User: The target is a helix-turn-helix transcriptional regulator from Burkholderiaceae, possibly just one domain, and the binder is a nanobody.

Target: MLSLSPTSSSSSAPDLAGANRHAARVPDRVSRAVERAVNFIDACFAEPISLSELAAVAELSISRFAVRFSAEIGVSPQQYVRLVRVRHAQRLLRRGMPPSIVAAEVGFFDQSHLCRHFKRVLGITPGEWLSTNG

Starting design: QVQLVESGGGLVQAGGSLRLSCGASGTTSFIFEMGWYRQASGKQRELVASIFGVSRTDYADSVKGRFTISRDNAKNTVYLQMNSLKPEDTAVYYCKAESFRNGTLRDYWGQGTQVTVSS

Computed backbone of the complex, before any changes:
């Protein structure tokens, strides 16, 4: 009658779904660790952000964080921060804010720093972007 | 490749409400930004609302206070709650997503859903 012993076969399979649902439900999007880092960047992009701060927020070592973030997001954490800053800069520029003020508001060092990264991200300068999209 | 499917469009009386949804499928990639654009007959496509990060939103002035964009990042789905609809809101509504591919940010568009507001 050992073939009718249900103690291990059926009940353990249903419990698998509950035992690491967070980890076993690895999203086709991003992990919870990387999501915490993205949320932190979204809230704090205008301030200096270190890789160690992001890793701490994600509750990962710095090296594991950098690898996982890049794999899931598609760019490095530093590149992601610059993209977020540029996207905010676009919105402020469209509202007519002067570029020197925009640079400070979104966390770039100065207007030259904004223009360099804006062009790297979008392929055109803020002035060119405003003339075609402003 | 990201494929976007809009739903929730239709015919509604002025003052009514509709809820649009847009699901992204065919990708495991992070989606940086999602949003809604609309194109009325004979006019250029215009931004209606967009959302990036967790909660950063942008709205066209003509829809502020009436429309609300929201996003379920776990499902890569964006919603547009449209209240107090007016005949001038009549348009084809397009979903847009931006996602990284090979380190480059790329745009993806849905095929559109018609919203018609009768007076």
């Amino acid at each position: 009658m050992l073939s009718l012993s249900p103690t291990s076969s059926s009940s353990s399979a249903p419990d698998l779904a509950g035992a690491n649902r967070h980890a076993a439900r690895v999203p086709d999007r991003v992990s919870r660790a990387v999501e915490r880092a993205v949320n932190f960047i979204d809230a704090c992009f205008a301030e200096p952000i270190s890789l160690s701060e992001l890793a701490a927020v994600a509750e990962l070592s710095i090296s594991r964080f950098a690898v996982r973030f890049s794999a899931e997001i598609g760019v490095s954490p530093q590149q992601y921060v610059r993209l977020v800053r540029v996207r905010h800069a676009q919105r402020l520029l469209r509202r007519g804010m002067p570029p020197s003020i925009v640079a400070a508001e979104v966390g770039f060092f100065d207007q030259s720093h904004l223009c360099r990264h804006f062009k790297r991200v979008l392929g055109i300068t803020p002035g060119e972007w405003l003339s075609t999209n402003g | 490749q990201v494929q976007l499917v809009e739903s929730g469009g239709g015919l509604v009386q002025a003052g009514g409400s509709l809820r649009l949804s847009c699901g992204a499928s065919g990708t495991t990639s992070f989606i940086f930004e999602m949003g809604w654009y609309r194109q009325a007959s004979g006019k250029q496509r215009e931004l209606v609302a967009s959302i990036f990060g967790v909660s950063r939103t942008d709205y066209a002035d003509s829809v502020k206070g009436r429309f609300t964009i929201s996003r379920d990042n776990a499902k890569n789905t964006v919603y547009l709650q449209m209240n107090s609809l007016k005949p001038e809101d009549t348009a084809v509504y397009y979903c847009k997503a931006e996602s990284f591919r090979n380190g480059t940010l790329r745009d993806y568009w849905g095929q559109g859903t018609q919203v018609t507001v009768s007076s």

How does it sit?

Model: The structures and binding outcomes here are all predictions, with no experimental measurements behind them. Numbering runs sequentially along each chain, without an antibody scheme.

The binder's Phe30 and Phe32 in CDR1, with Phe100 and Leu105 in CDR3, cover a largely hydrophobic target patch around Ile73, Tyr80 and Leu83. Its Glu33, Asp58 and Glu98 pair with the target's arginines at 87, 91 and 94. In CDR2, Phe52 lies against the target's Arg87, His88 and Arg91, while Arg56 reaches its Asp42.

User: If it acquires F32D+F52L+S55G+F100I, which way does binding move?

Model: Sharply downward, most likely. No reliable binding pose emerges. Three interface phenylalanines go at once, and Asp32 brings a charge where a ring met the target's Leu83 and Val84, so lost hydrophobic contact is a plausible cause.

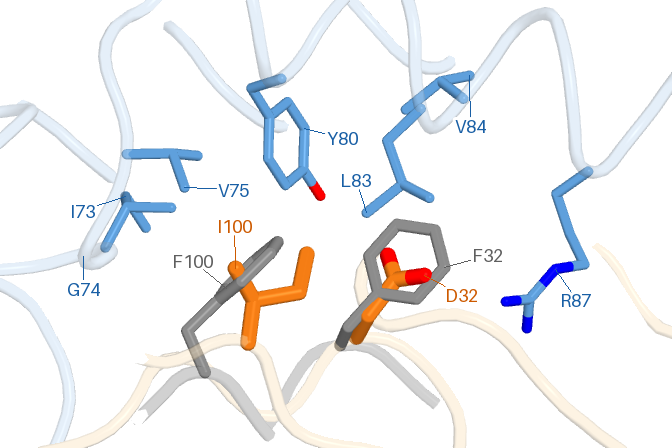
F100I and F32D, overlaid on the earlier pose near target Tyr80, Leu83 and Arg87, with old side chains gray, new ones orange and target residues blue. The close-ups each come from a single predicted structure, whose polar contacts are dashed; the text follows the consensus of the predictions, so the two can differ.

User: Assuming S29N+F30I+G53R+D58E were built, would it beat the starting design?

Model: Probably not; it would fall far short. The binder docks differently. Its Ile30 misses the target's Val30 and Tyr80, which Phe30 covered, and its Glu58 keeps the salt bridge to Arg91 but lacks the one to Arg94.

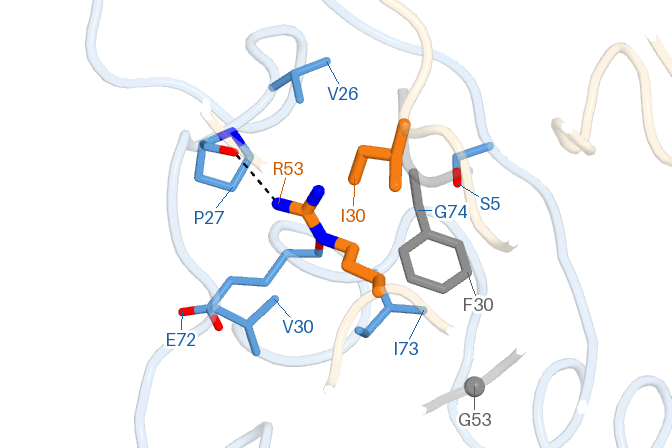
F30I and G53R with target Val26, Val30, Glu72 and Ile73.

User: Is T28I, in CDR1, worth making?

Model: Probably, yes. A gain in binding is predicted, making this the working design. Residue 28 only grazes the target either way, so the benefit may come from a shifted pose, in which the binder's Ser29 hydrogen-bonds to the target's Glu72 backbone and its Val54 backbone to Asp42.

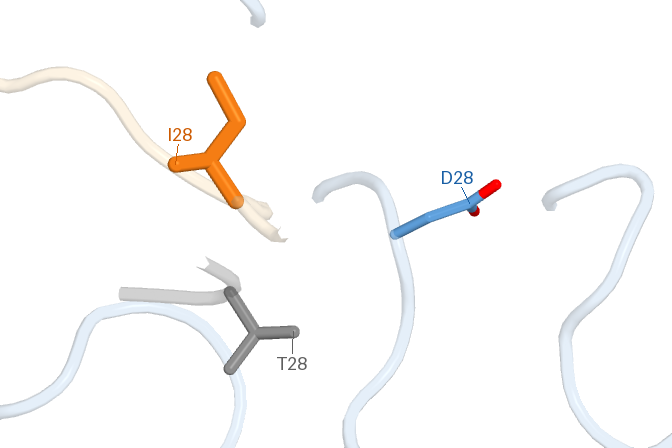
T28I beside target Asp28.

User: Suppose S29D+S50V+G53S+T57I were introduced. What happens to binding?

Model: It would probably weaken greatly. The binder adopts another pose and loses the bond from Ser29 to the target's Glu72. Its Ser53 gains hydrogen bonds to the target's Asp42 and Tyr80, which apparently cannot rescue the combination.

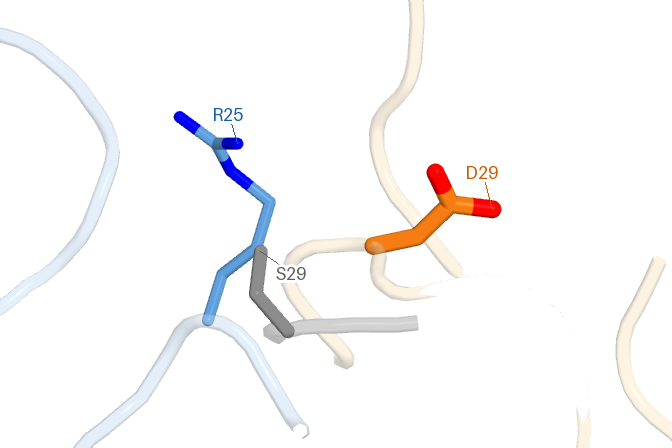
S29D near target Arg25, with the old binder overlaid on the new pose.

User: Where would V54T+E98Y+F100V+L105Y send binding?

Model: Downward, most likely. The binder's Tyr98 cannot form the salt bridge Glu98 made with the target's Arg87. Its smaller Val100 keeps the target's Gly74 and Val75 but no longer reaches Ile73, Tyr80 or Leu83, and Thr54 loses hold of the target's Asp42. Any of these could contribute.

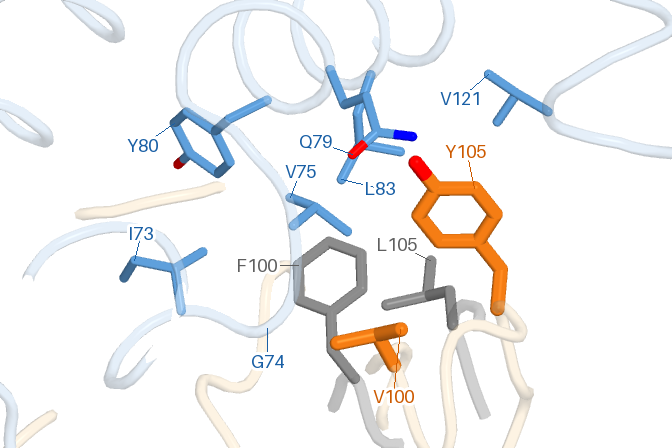
F100V and L105Y with target Val75, Tyr80, Leu83 and Val121.

User: Would I51Q+G53L+S55H+R56L outdo the working design?

Model: Probably not; it is predicted to bind far worse, and the complex cannot be modelled with confidence. Leucine cannot make the hydrogen bond that the binder's Arg56 gave the target's Asp42 backbone, and Leu53 may crowd that spot, but neither explanation is isolated.

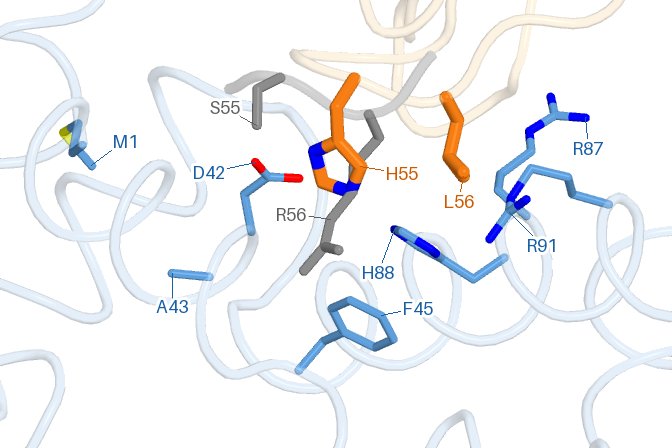
R56L and S55H near target Asp42, Phe45 and His88.

User: Is S29D worthwhile by itself?

Model: Probably not; binding is predicted to fall. The binder's Ser29 bonded to the target's Glu72 backbone, whereas Asp29 finds no lasting partner and the pose changes. Losing that bond plausibly matters in this arrangement.

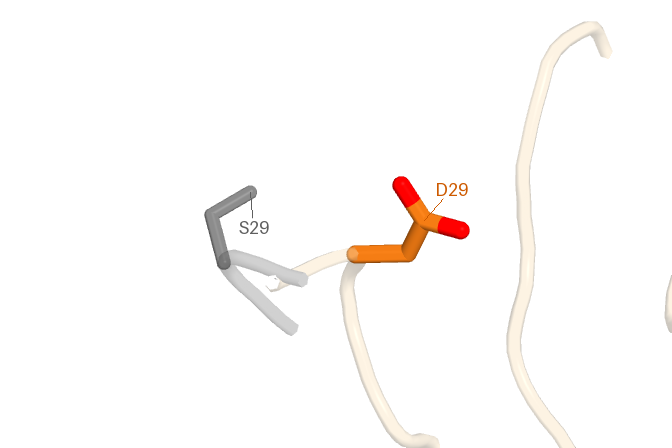
S29D, with the old binder overlaid on the new pose and no target residue close enough to draw.

User: Suppose CDR2 takes I51Q+G53S+V54L+S55T. What then?

Model: Binding would likely improve, and this becomes the working design. The binder's Ser53 hydrogen-bonds to the target's Asp42 and Tyr80, and Thr55 engages Asp42 through both side chain and backbone. Small hydroxyl groups are natural partners for a carboxylate. The longer Leu54 reaches the target's Glu35 and Val38, while Gln51 makes no lasting contact. As the pose shifts, the binder's Ser29 lets go of Glu72.

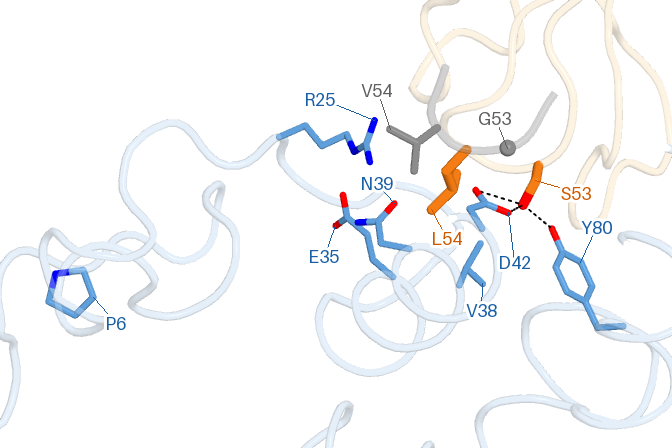
V54L and G53S with target Glu35, Val38, Asp42 and Tyr80.

User: With I28D+S29D+F30Y+R56I, which direction does binding go?

Model: Upward, most likely, so all four substitutions join the working design. The binder's Tyr30 preserves the ring contacts of Phe30 and adds a hydrogen bond to the target's Tyr80. The backbone of its Asp28 bonds to the target's Arg29, and its Ile56 still rests against Asp42 and His88, though without the arginine's hydrogen bond. S29D may be tolerable now because the serine's bond was already gone.

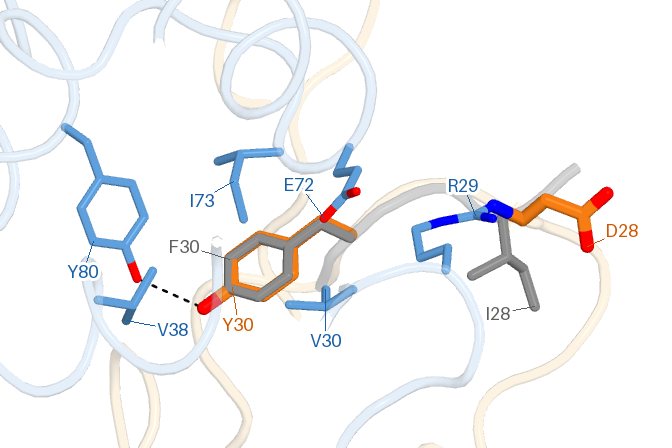
F30Y and I28D with target Arg29, Val30, Ile73 and Tyr80.

User: Would the reversion Q51I beat the working design?

Model: Probably not; predicted binding drops steeply. Neither side chain holds the target, so direct contacts don't explain it. The pose shifts, costing the binder's Tyr30 its bond to the target's Tyr80 and Phe32 its contacts with Val84 and Arg87. Gln51 may support the remodelled CDR2 indirectly.

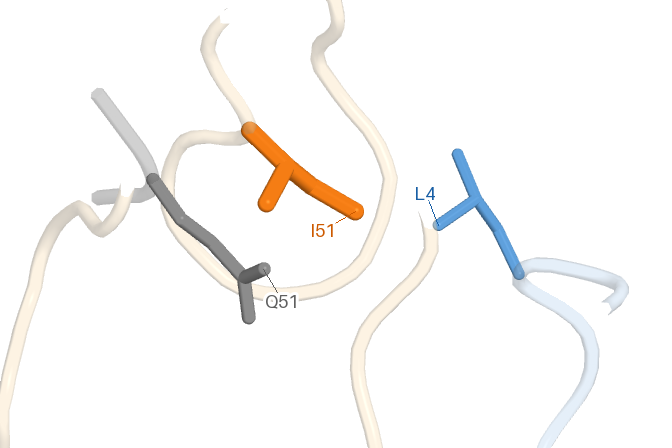
Q51I with target Leu4.

User: Is S99L+R101V+T104E+R106V worth it?

Model: Not for binding; little change is expected. These CDR3 positions have no persistent contact with the target before or after, and the working design stays.

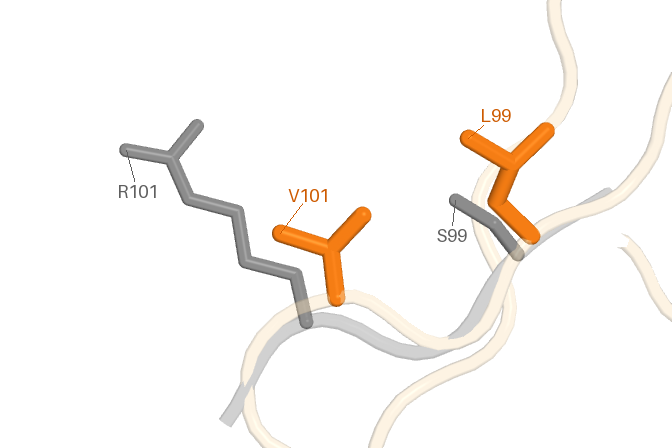
S99L and R101V, with no target residue close enough to draw.

User: What would D28R+F32Y+G103S+L105Y do?

Model: Binding would probably weaken a great deal. The binder's Phe32 touched the target's Tyr80, Leu83, Val84 and Arg87, but Tyr32 keeps only Leu83, and Tyr105 loses the leucine's contact with that same residue. An added hydroxyl may fit poorly on this greasy surface, though the pose also moves.

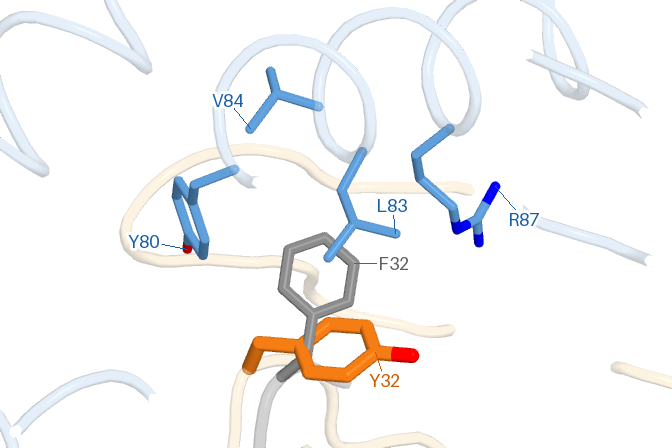
F32Y with target Tyr80, Leu83, Val84 and Arg87.

User: Which way does binding move with Y30M+F32M+F52D+I56Q?

Model: Far downward, most likely, with no dependable pose. Three binder rings disappear, along with the hydrogen bond from Tyr30 to the target's Tyr80. Flexible methionines may be poor replacements for flat aromatic surfaces, but the blame cannot be divided.

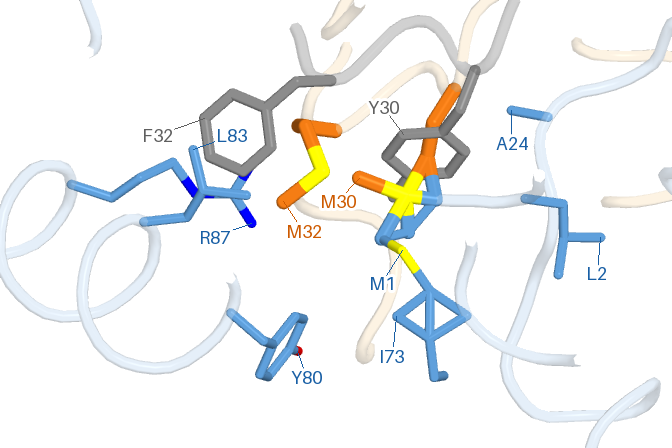
Y30M and F32M with target Ile73, Tyr80, Leu83 and Arg87.

User: If E33S+F52I+T104I+R106V were built, would it come out ahead?

Model: Probably not; it would trail badly. The binder's Ser33 cannot replace the salt bridge from Glu33 to the target's Arg87. Its Ile52 still meets Arg87 and His88, but the pose shifts and Tyr30 leaves the target's Tyr80. Positions 104 and 106 remain out of contact, making 33 and 52 the likelier causes.

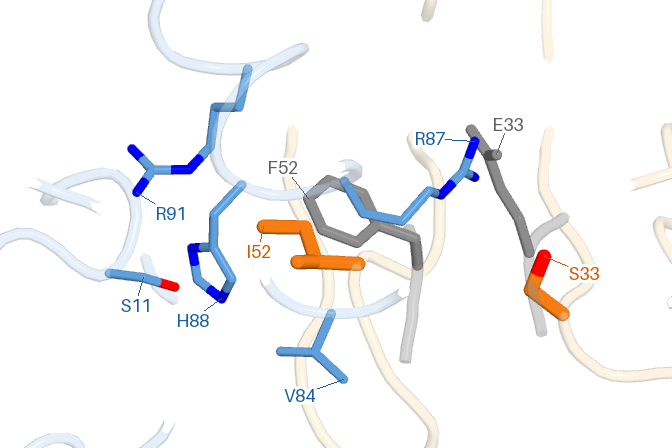
F52I and E33S with target Val84, Arg87, His88 and Arg91.

User: Is N102G worth trying?

Model: Not for binding, which is expected to stay about level. Neither residue at this CDR3 position engages the target, and the substitution is not kept.

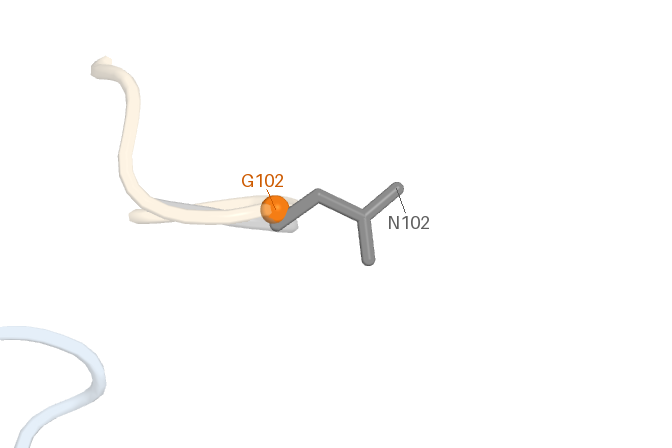
N102G, with the old binder overlaid on the new pose and no target residue within drawing range.

User: Suppose F52Q+D58G+Y59L+L105F went in. What happens?

Model: Binding would probably fall a long way, and no credible pose is found. The binder gives up the Phe52 ring against the target's Arg87 and His88, and the Asp58 salt bridge to Arg94. Both losses may loosen its hold on this basic surface.

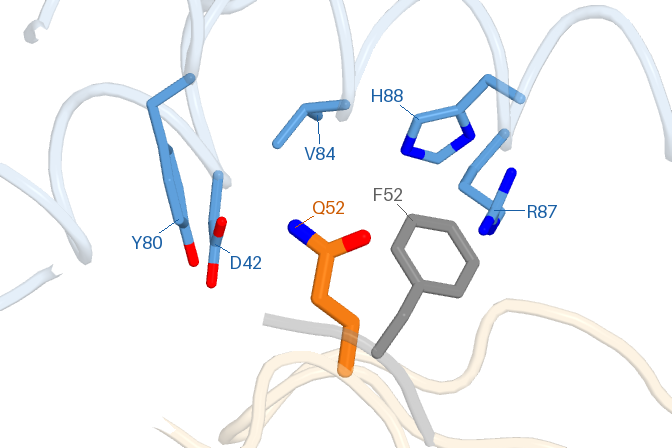
F52Q, overlaid on the earlier pose near target Val84, Arg87 and His88.

User: Which design is best overall?

Model: The working design, carrying T28D+S29D+F30Y+I51Q+G53S+V54L+S55T+R56I relative to the start. It is predicted to bind far better than the starting design, with a confidently modelled interface.

Final design: QVQLVESGGGLVQAGGSLRLSCGASGTDDYIFEMGWYRQASGKQRELVASQFSLTITDYADSVKGRFTISRDNAKNTVYLQMNSLKPEDTAVYYCKAESFRNGTLRDYWGQGTQVTVSS

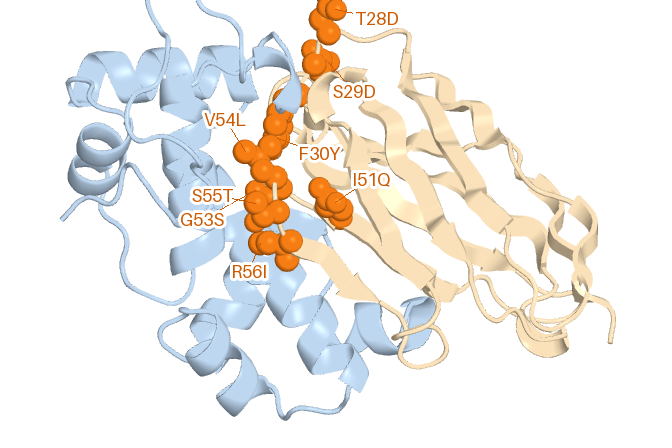
The whole final complex, with the target pale blue, the binder pale orange and side chains that differ from the start as orange spheres.

User: What does this target want from a binder?

Model: The predictions favor aromatic cover for the target patch around Ile73, Tyr80 and Leu83, supplied by the binder's Tyr30, Phe32 and Phe100, with Leu105 alongside. They favor Phe52 against the target's Arg87 and His88, and acidic side chains facing its arginines: Glu33 and Glu98 for Arg87, and Asp58 for Arg94.

Around the target's Asp42, they favor small hydrogen-bond donors at binder positions 53 and 55, hydrophobic side chains at 54 and 56, and Gln51 behind them. Most of these preferences come from grouped substitutions, whereas Gln51 has support from a single change.

Avoid replacing the binder's Phe32, Phe52 or Phe100, removing those acids, or enlarging Leu105, since every variant that does so is predicted to bind worse. Binder positions 99, 101, 102, 104 and 106 appear tolerant, but the changes tried there offer no predicted gain.